A binder for this site on GTP cyclohydrolase I has to satisfy the polar backbone of an exposed strand while fitting against the largely nonpolar side chains of the loops and helices around it. The starting design is a 65-residue minibinder. All structures and binding outcomes here are computational estimates, and none has been measured.

Target sequence: MVDIDAAALAVKDLLGAFGVPTDDHTEGTPLRSAKAWSDVLSGYREDPADHLEVTFSAPDDPGQVILAGVQLQSMCAHHLLPFTGMATVAYRPSPGDRVVGLSKLSRVVQGYARRLQVQERIGADTVDAIMARLRPAGAVVLITASHDCMRLRGAQEPHSATTTIASKGLVLPHEWDAVHRAHWSAYDTHR

Starting binder sequence: MRLRLALVYRDGDPYALVSDEDDENGWWFKKTDDGVELYYSEADEEYDDEAREFAREFLRRFLGR

The predicted pose of the binder on its target:
Amino acid sequence: MVDIDAAALAVKDLLGAFGVPTDDHTEGTPLRSAKAWSDVLSGYREDPADHLEVTFSAPDDPGQVILAGVQLQSMCAHHLLPFTGMATVAYRPSPGDRVVGLSKLSRVVQGYARRLQVQERIGADTVDAIMARLRPAGAVVLITASHDCMRLRGAQEPHSATTTIASKGLVLPHEWDAVHRAHWSAYDTHR
Amino acid sequence: MRLRLALVYRDGDPYALVSDEDDENGWWFKKTDDGVELYYSEADEEYDDEAREFAREFLRRFLGR
């Protein structure tokens, strides 16, 4: 359980240290911020890999499953500034295995994102969870994200985005191609 | 019913896996020249037509056809 009152007090003290005055718009900011940050950091109150336990039956040797367009919101571990992005999560089940629920694939990567993070760790932790819990032939996570700390700290790159790739196991050349196509198709649709 | 779709690539061909938000139903479709063909399911048949239309529209947009 998060101590929301303690968090709200800390936010009030932080704003006070910055000399932020209180007015009609900011009087409630400490409590609203504490609640919002509790939600953004909710990945610490679960093991995101547990979502991979929900499965259903699949045809034998179903092929590479690719879920693209997963929206991510995270908090940068360096400066506590938000970053947002999109993930593509893929794996190839072993023949005879069940497949994981699609909503659960989304929740795994989103769960790791709801922490103080670096973008690369979100992908790596998700791939590790998939490999450990599903034992597939291979897994890949692509993430493209925009980092507000680059924008807010006077960076001259207002449209920049970073793409990171994590993978483990056997990923064939045509599987790499399929993941990239799905990722960029979804990214272009959601822009 | 809220549906979700993953692309499935098998031997270079695009297929679709559709599931509901609670992952209680799953449908597997193959793209055909004029739509999609259900070839495997673990689902309540009552919702087959809804899932078919969802997959057809998604794959049409994804493949640009």

The binder's first strand pairs with the target through backbone hydrogen bonds, from L7 to target I66 and from Y9 to target Q64. Binder L17 lies against target F56 and L102, while binder W28, Y39 and Y40 cover the target loop around P59. Each round applies one or more swaps to the parent sequence, meaning the best design so far, and is judged against it. Swaps are always in the binder, as are residues not identified as the target's.

Round 1 makes A6L+L7A in the first strand, and the variant ranks far lower. In the parent sequence, A6 sits against target L67 and L102, and L7 touches target A182 while pairing with target I66. The variant cannot be placed reliably on the target. Crowding at position 6 and lost packing at position 7 are both plausible causes.

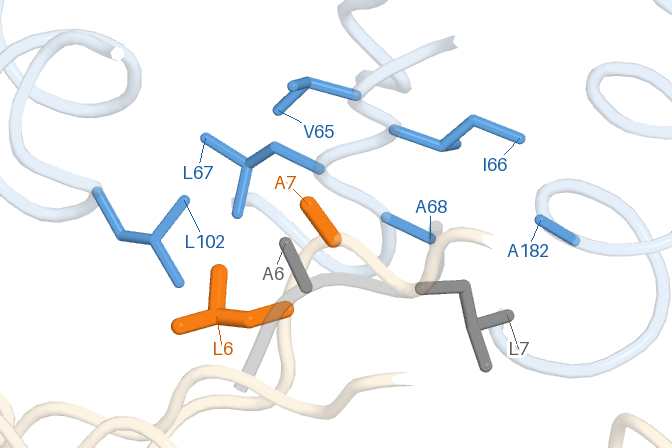
A6L+L7A near target I66, L67, L102 and A182, with old side chains in gray, new ones in orange and target residues in blue. Throughout, dashed lines are the polar contacts of just the one model drawn; the discussion ignores those that don't recur across predictions.

Round 2 tries S19E in the second strand, and predicted affinity is essentially unchanged. Serine rests against target F56, whereas glutamate lies along target G101 and L102 and hydrogen-bonds to the latter's backbone. Binder D23 loses its own bond to that backbone, so gains and losses may cancel. The swap is not kept.

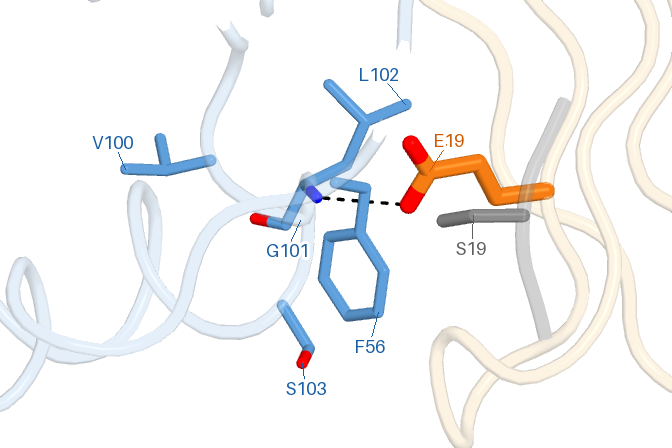
S19E beside target F56, G101, L102 and S103.

In round 3, S19D is predicted to improve binding. Aspartate bonds to the backbone of target L102 and contacts that residue, as glutamate does, but also preserves serine's contact with target F56. Being one methylene shorter than glutamate, it probably places its carboxylate at the backbone without leaving the aromatic ring. S19D enters the parent sequence.

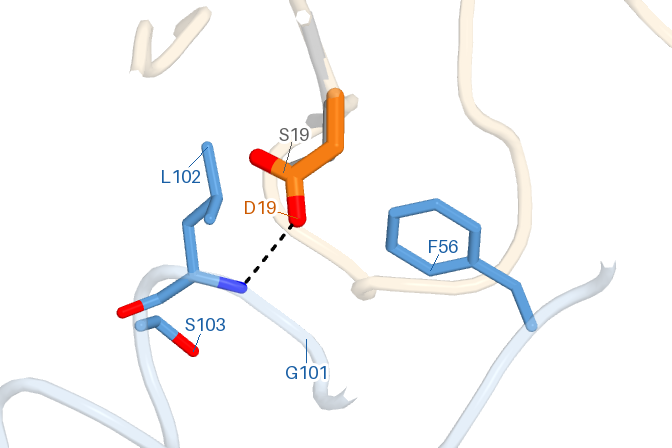
S19D beside target F56, G101, L102 and S103.

Round 4 combines L7V+D19L+E24K, which the calculation strongly disfavors. No dependable binding arrangement emerges. Leucine cannot reproduce the side-chain hydrogen bond from D19 to target L102, and valine shortens a side chain that lies against target I66, while the loop residue E24 only grazes target F56 to begin with. The three effects cannot be separated.

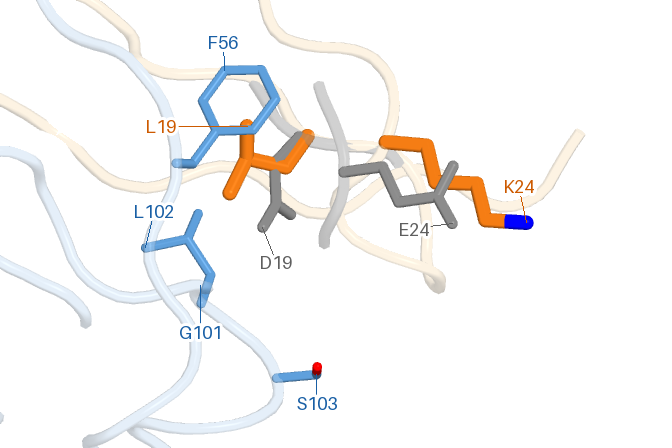
D19L and E24K with target F56, G101, L102 and S103.

With L17V+D19S in round 5, predicted affinity decreases sharply. Both original second-strand residues contact target F56 and L102, and the variant's position on the target is uncertain. Serine undoes the gain of round 3, but the starting design docks with serine there, which suggests that shortening L17 adds to the damage.

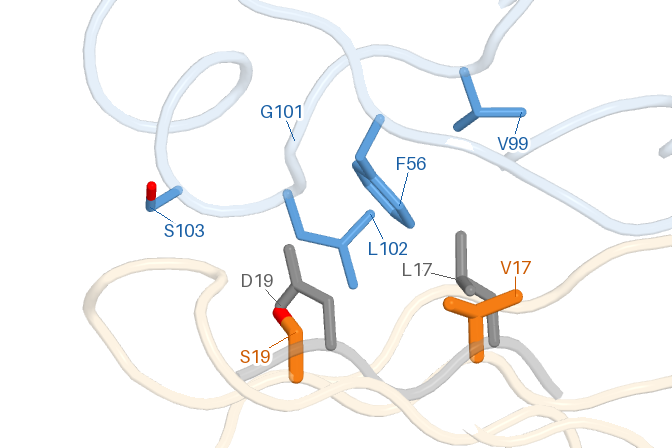
L17V+D19S near target F56, V99 and L102.

Round 6 introduces L7I+E24R and ranks lower. Isoleucine keeps the backbone pairing with target I66 but loses leucine's packing against it, and arginine has no stable partner where glutamate brushes target F56. Branching close to the backbone may suit position 7 poorly, although that swap is not tested alone.

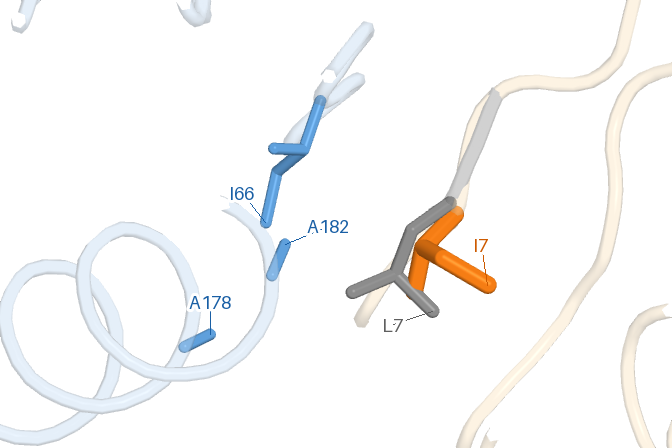
L7I with target I66, A178 and A182.

Round 7 brings R10K+Y40W+F62M, and predicted affinity increases substantially. In the first strand, lysine retains arginine's hydrogen bond to the backbone of target D61 and adds a salt bridge to its side chain. In the fourth strand, tryptophan gives up tyrosine's bond to the backbone of target A58 but spreads across target S57, A58 and P59. In the helix, methionine stays against target A182, while its backbone hydrogen bond shifts from target R181 to S185. Charge pairing, a broader ring and a more flexible nonpolar side chain could each contribute, and all three swaps are carried forward.

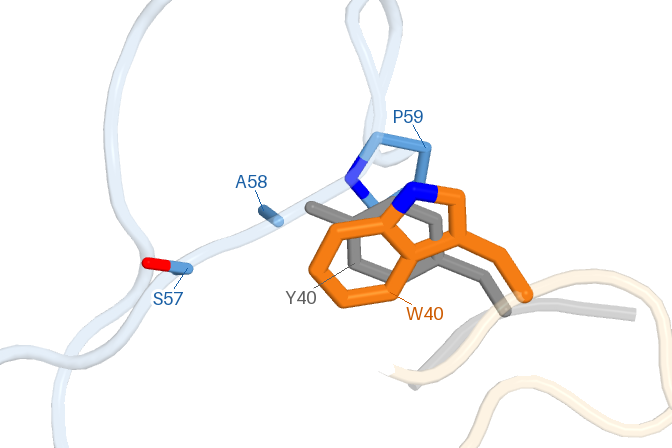
Y40W against target S57, A58 and P59.

Round 8 tests L17Y alone, and it ranks far worse. Leucine touches both target F56 and L102, but tyrosine keeps only the latter, and binder D19 also loses contact with target F56. The large ring probably fits this nonpolar patch badly enough to disturb its neighbors.

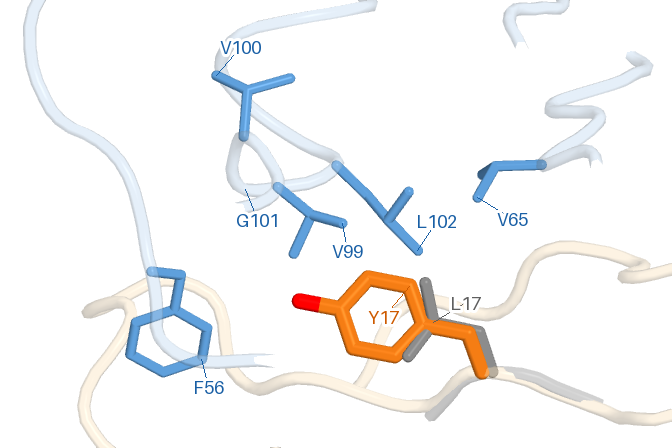
L17Y among target F56, V65, V99 and L102.

G26I+W40H, in round 9, is predicted to impair binding severely. Isoleucine in the third strand reaches target F56, which glycine scarcely touches, while binder L17 and D19 both lose that contact. Histidine keeps tryptophan's partners and adds a hydrogen bond to target S57. The isoleucine may displace more useful packing, or the smaller ring may cover the loop less well.

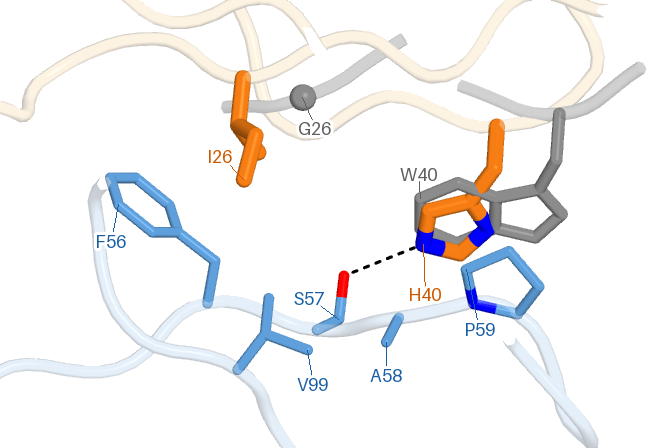
G26I+W40H with target F56, S57, A58 and P59.

Round 10 makes M62L, which is disfavored by the calculation. Methionine lies against target A182 and bonds through its backbone to target S185, whereas leucine only skims both. The two are similarly nonpolar, so the reach and flexibility of the unbranched chain seem to matter at this target helix.

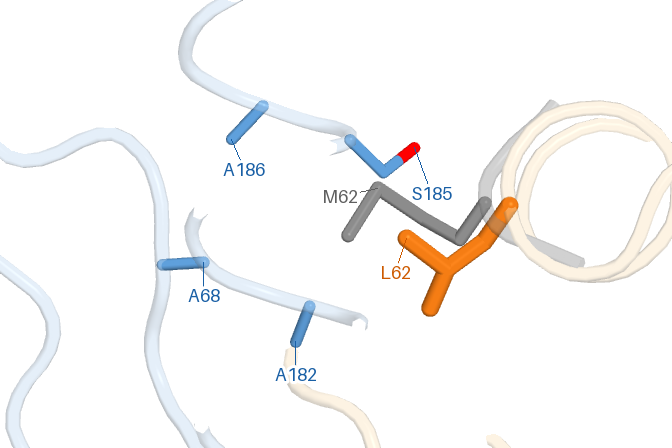
M62L near target A182, S185 and A186.

In round 11, L7F+D19P+N25L ranks much lower. The model yields no trustworthy complex from which to read new contacts. Proline removes the carboxylate that bonds to target L102 and lacks the amide hydrogen used in strand pairing, making it a reasonable suspect. The larger side chain beside target I66 could also contribute, as could the replacement of N25, which has only marginal contact with target F56.

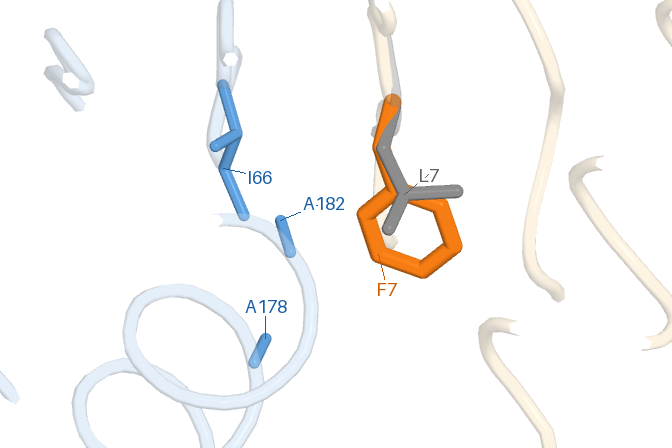
L7F with target I66, A178 and A182.

Round 12 applies L5F+V8N+W40V, and predicted affinity decreases greatly. Position 5 remains at the fringe of target L67 and L102. Asparagine trades valine's packing against target G63 and V65 for a hydrogen bond to the backbone of target Q64, and valine at position 40 reduces tryptophan's broad coverage to a faint contact with target P59. The new bond apparently cannot make up for the lost nonpolar contact.

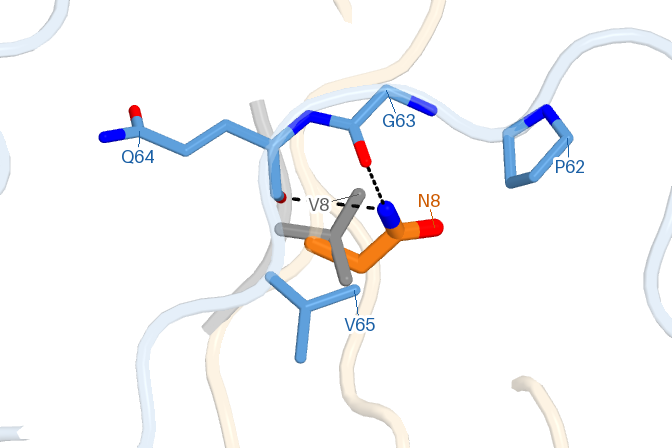
V8N beside target P62, G63, Q64 and V65.

The swaps of round 13, L7F+E24I+G26D, are strongly disfavored. Phenylalanine keeps the backbone pairing with target I66 and adds packing there. Positions 24 and 26 give up their slight contact with target F56, isoleucine finding no lasting partner and aspartate just reaching target S57. These local changes do not explain so large a drop, although binder V8, Y9 and K10 each lose some packing, which hints at a shifted first strand.

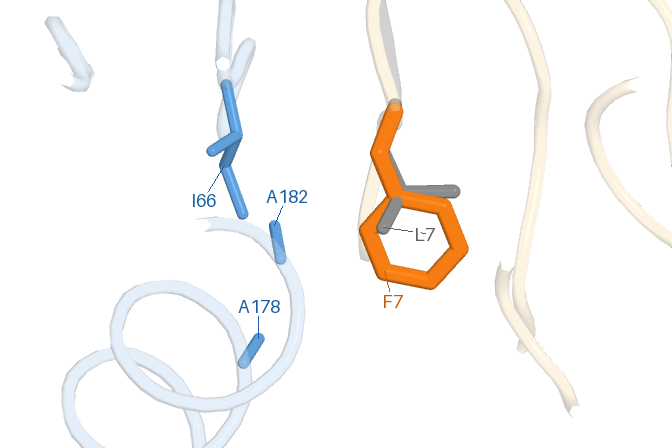
L7F alongside target I66, A178 and A182.

Round 14 makes A6M+Y39K+W40E and ranks far worse. The variant has no reliably modelled position on the target. Methionine may overfill the space that alanine occupies by target L67 and L102, as leucine may in round 1. Charged side chains also replace both aromatic rings that lie against target P59, removing surfaces that generally suit proline.

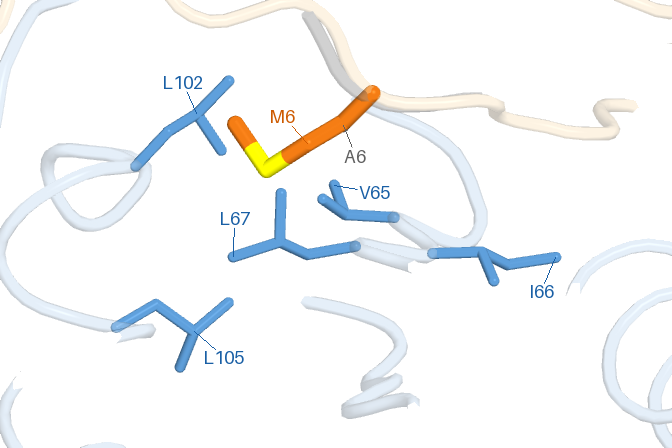
A6M near target V65, L67 and L102, with the variant superimposed on the parent sequence's pose.

In round 15, L17F is predicted to impair binding markedly. Phenylalanine retains leucine's contacts with target F56 and L102 and adds target V99, but binder D23 loses its hold on target G101 and the target L102 backbone, and K10 parts from target P62. Together with L17Y, this suggests that an aromatic ring is too bulky here, with or without a hydroxyl.

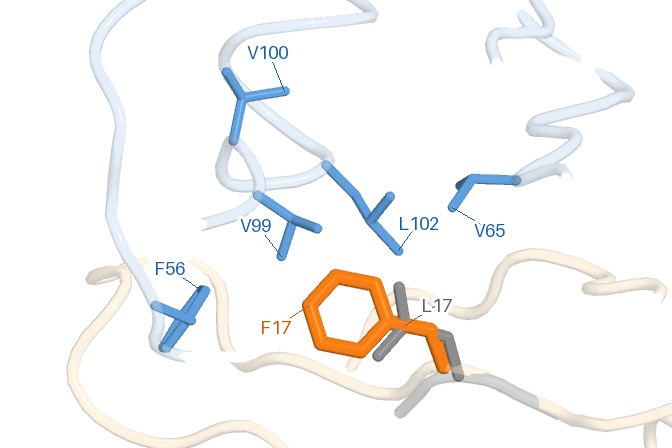
L17F among target F56, V65, V99 and L102.

Round 16 tries R4N+L5A in the first strand, and the variant ranks higher. Asparagine keeps arginine's contact with target L102 but not with target S103, and alanine is as peripheral as leucine. Binder D23 also loses its bond to the target L102 backbone, so the contacts do not account for the gain. Removing a positive charge near target K104 and R107 might help, but that is conjecture. Both swaps join the parent sequence.

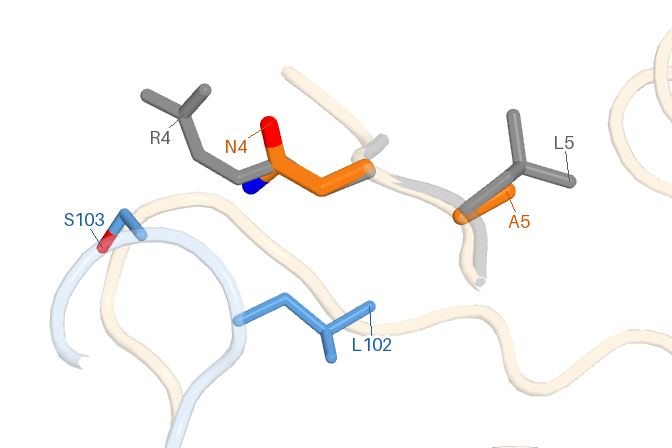
R4N+L5A near target L102 and S103.

With W40E+E42D in round 17, predicted affinity decreases. Glutamate touches only target P59, where tryptophan spans target S57 through P59. Aspartate at loop position 42 turns a glancing contact with target S57 into a hydrogen bond, which seems too little to compensate for the missing ring.

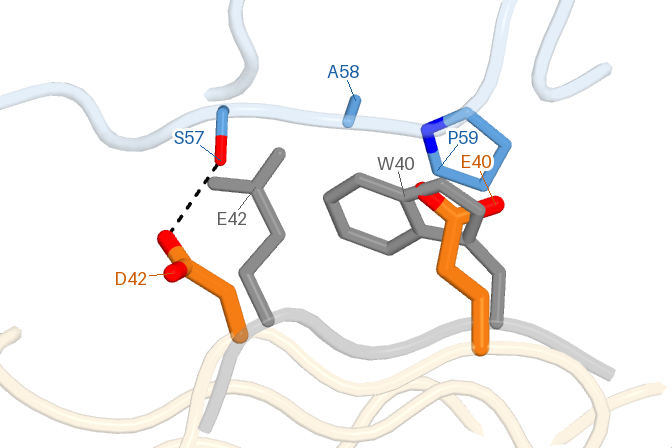
W40E+E42D with target S57, A58 and P59.

The best design overall is that of round 16, which carries R4N+L5A+R10K+S19D+Y40W+F62M. It ranks far higher than the starting design, and its interface is predicted with confidence.

Final binder sequence: MRLNAALVYKDGDPYALVDDEDDENGWWFKKTDDGVELYWSEADEEYDDEAREFAREFLRRMLGR

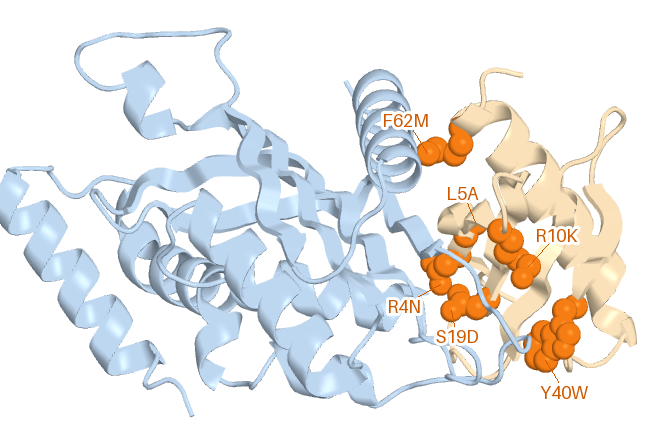
The whole final complex, with the target in pale blue, the binder in pale orange and side chains that differ from the start as orange spheres.

The predictions favor a binder whose first strand pairs with target Q64 and I66 through Y9 and L7, with a small residue at position 6 and nonpolar ones at 7 and 8, although those side-chain preferences rest on combined swaps. Single swaps give firmer evidence at target F56 and L102, where the calculation prefers leucine at position 17 and, at 19, an aspartate that reaches the target backbone while staying against the ring. They also support methionine over leucine at position 62, facing target A182 and S185. The target loop around P59 appears best covered by the aromatic W28, Y39 and W40, with K10 bonding to the backbone of target D61. Shorter side chains at positions 4 and 5 are favored as a pair.

The predictions disfavor aromatic bulk at position 17, and every combination tried that enlarges A6, replaces L7 or D19, or puts a smaller or charged residue in place of W40. Across the series, an added hydrogen bond or contact seems to do little for predicted binding when it comes at the expense of the packing around target F56, P59 and L102.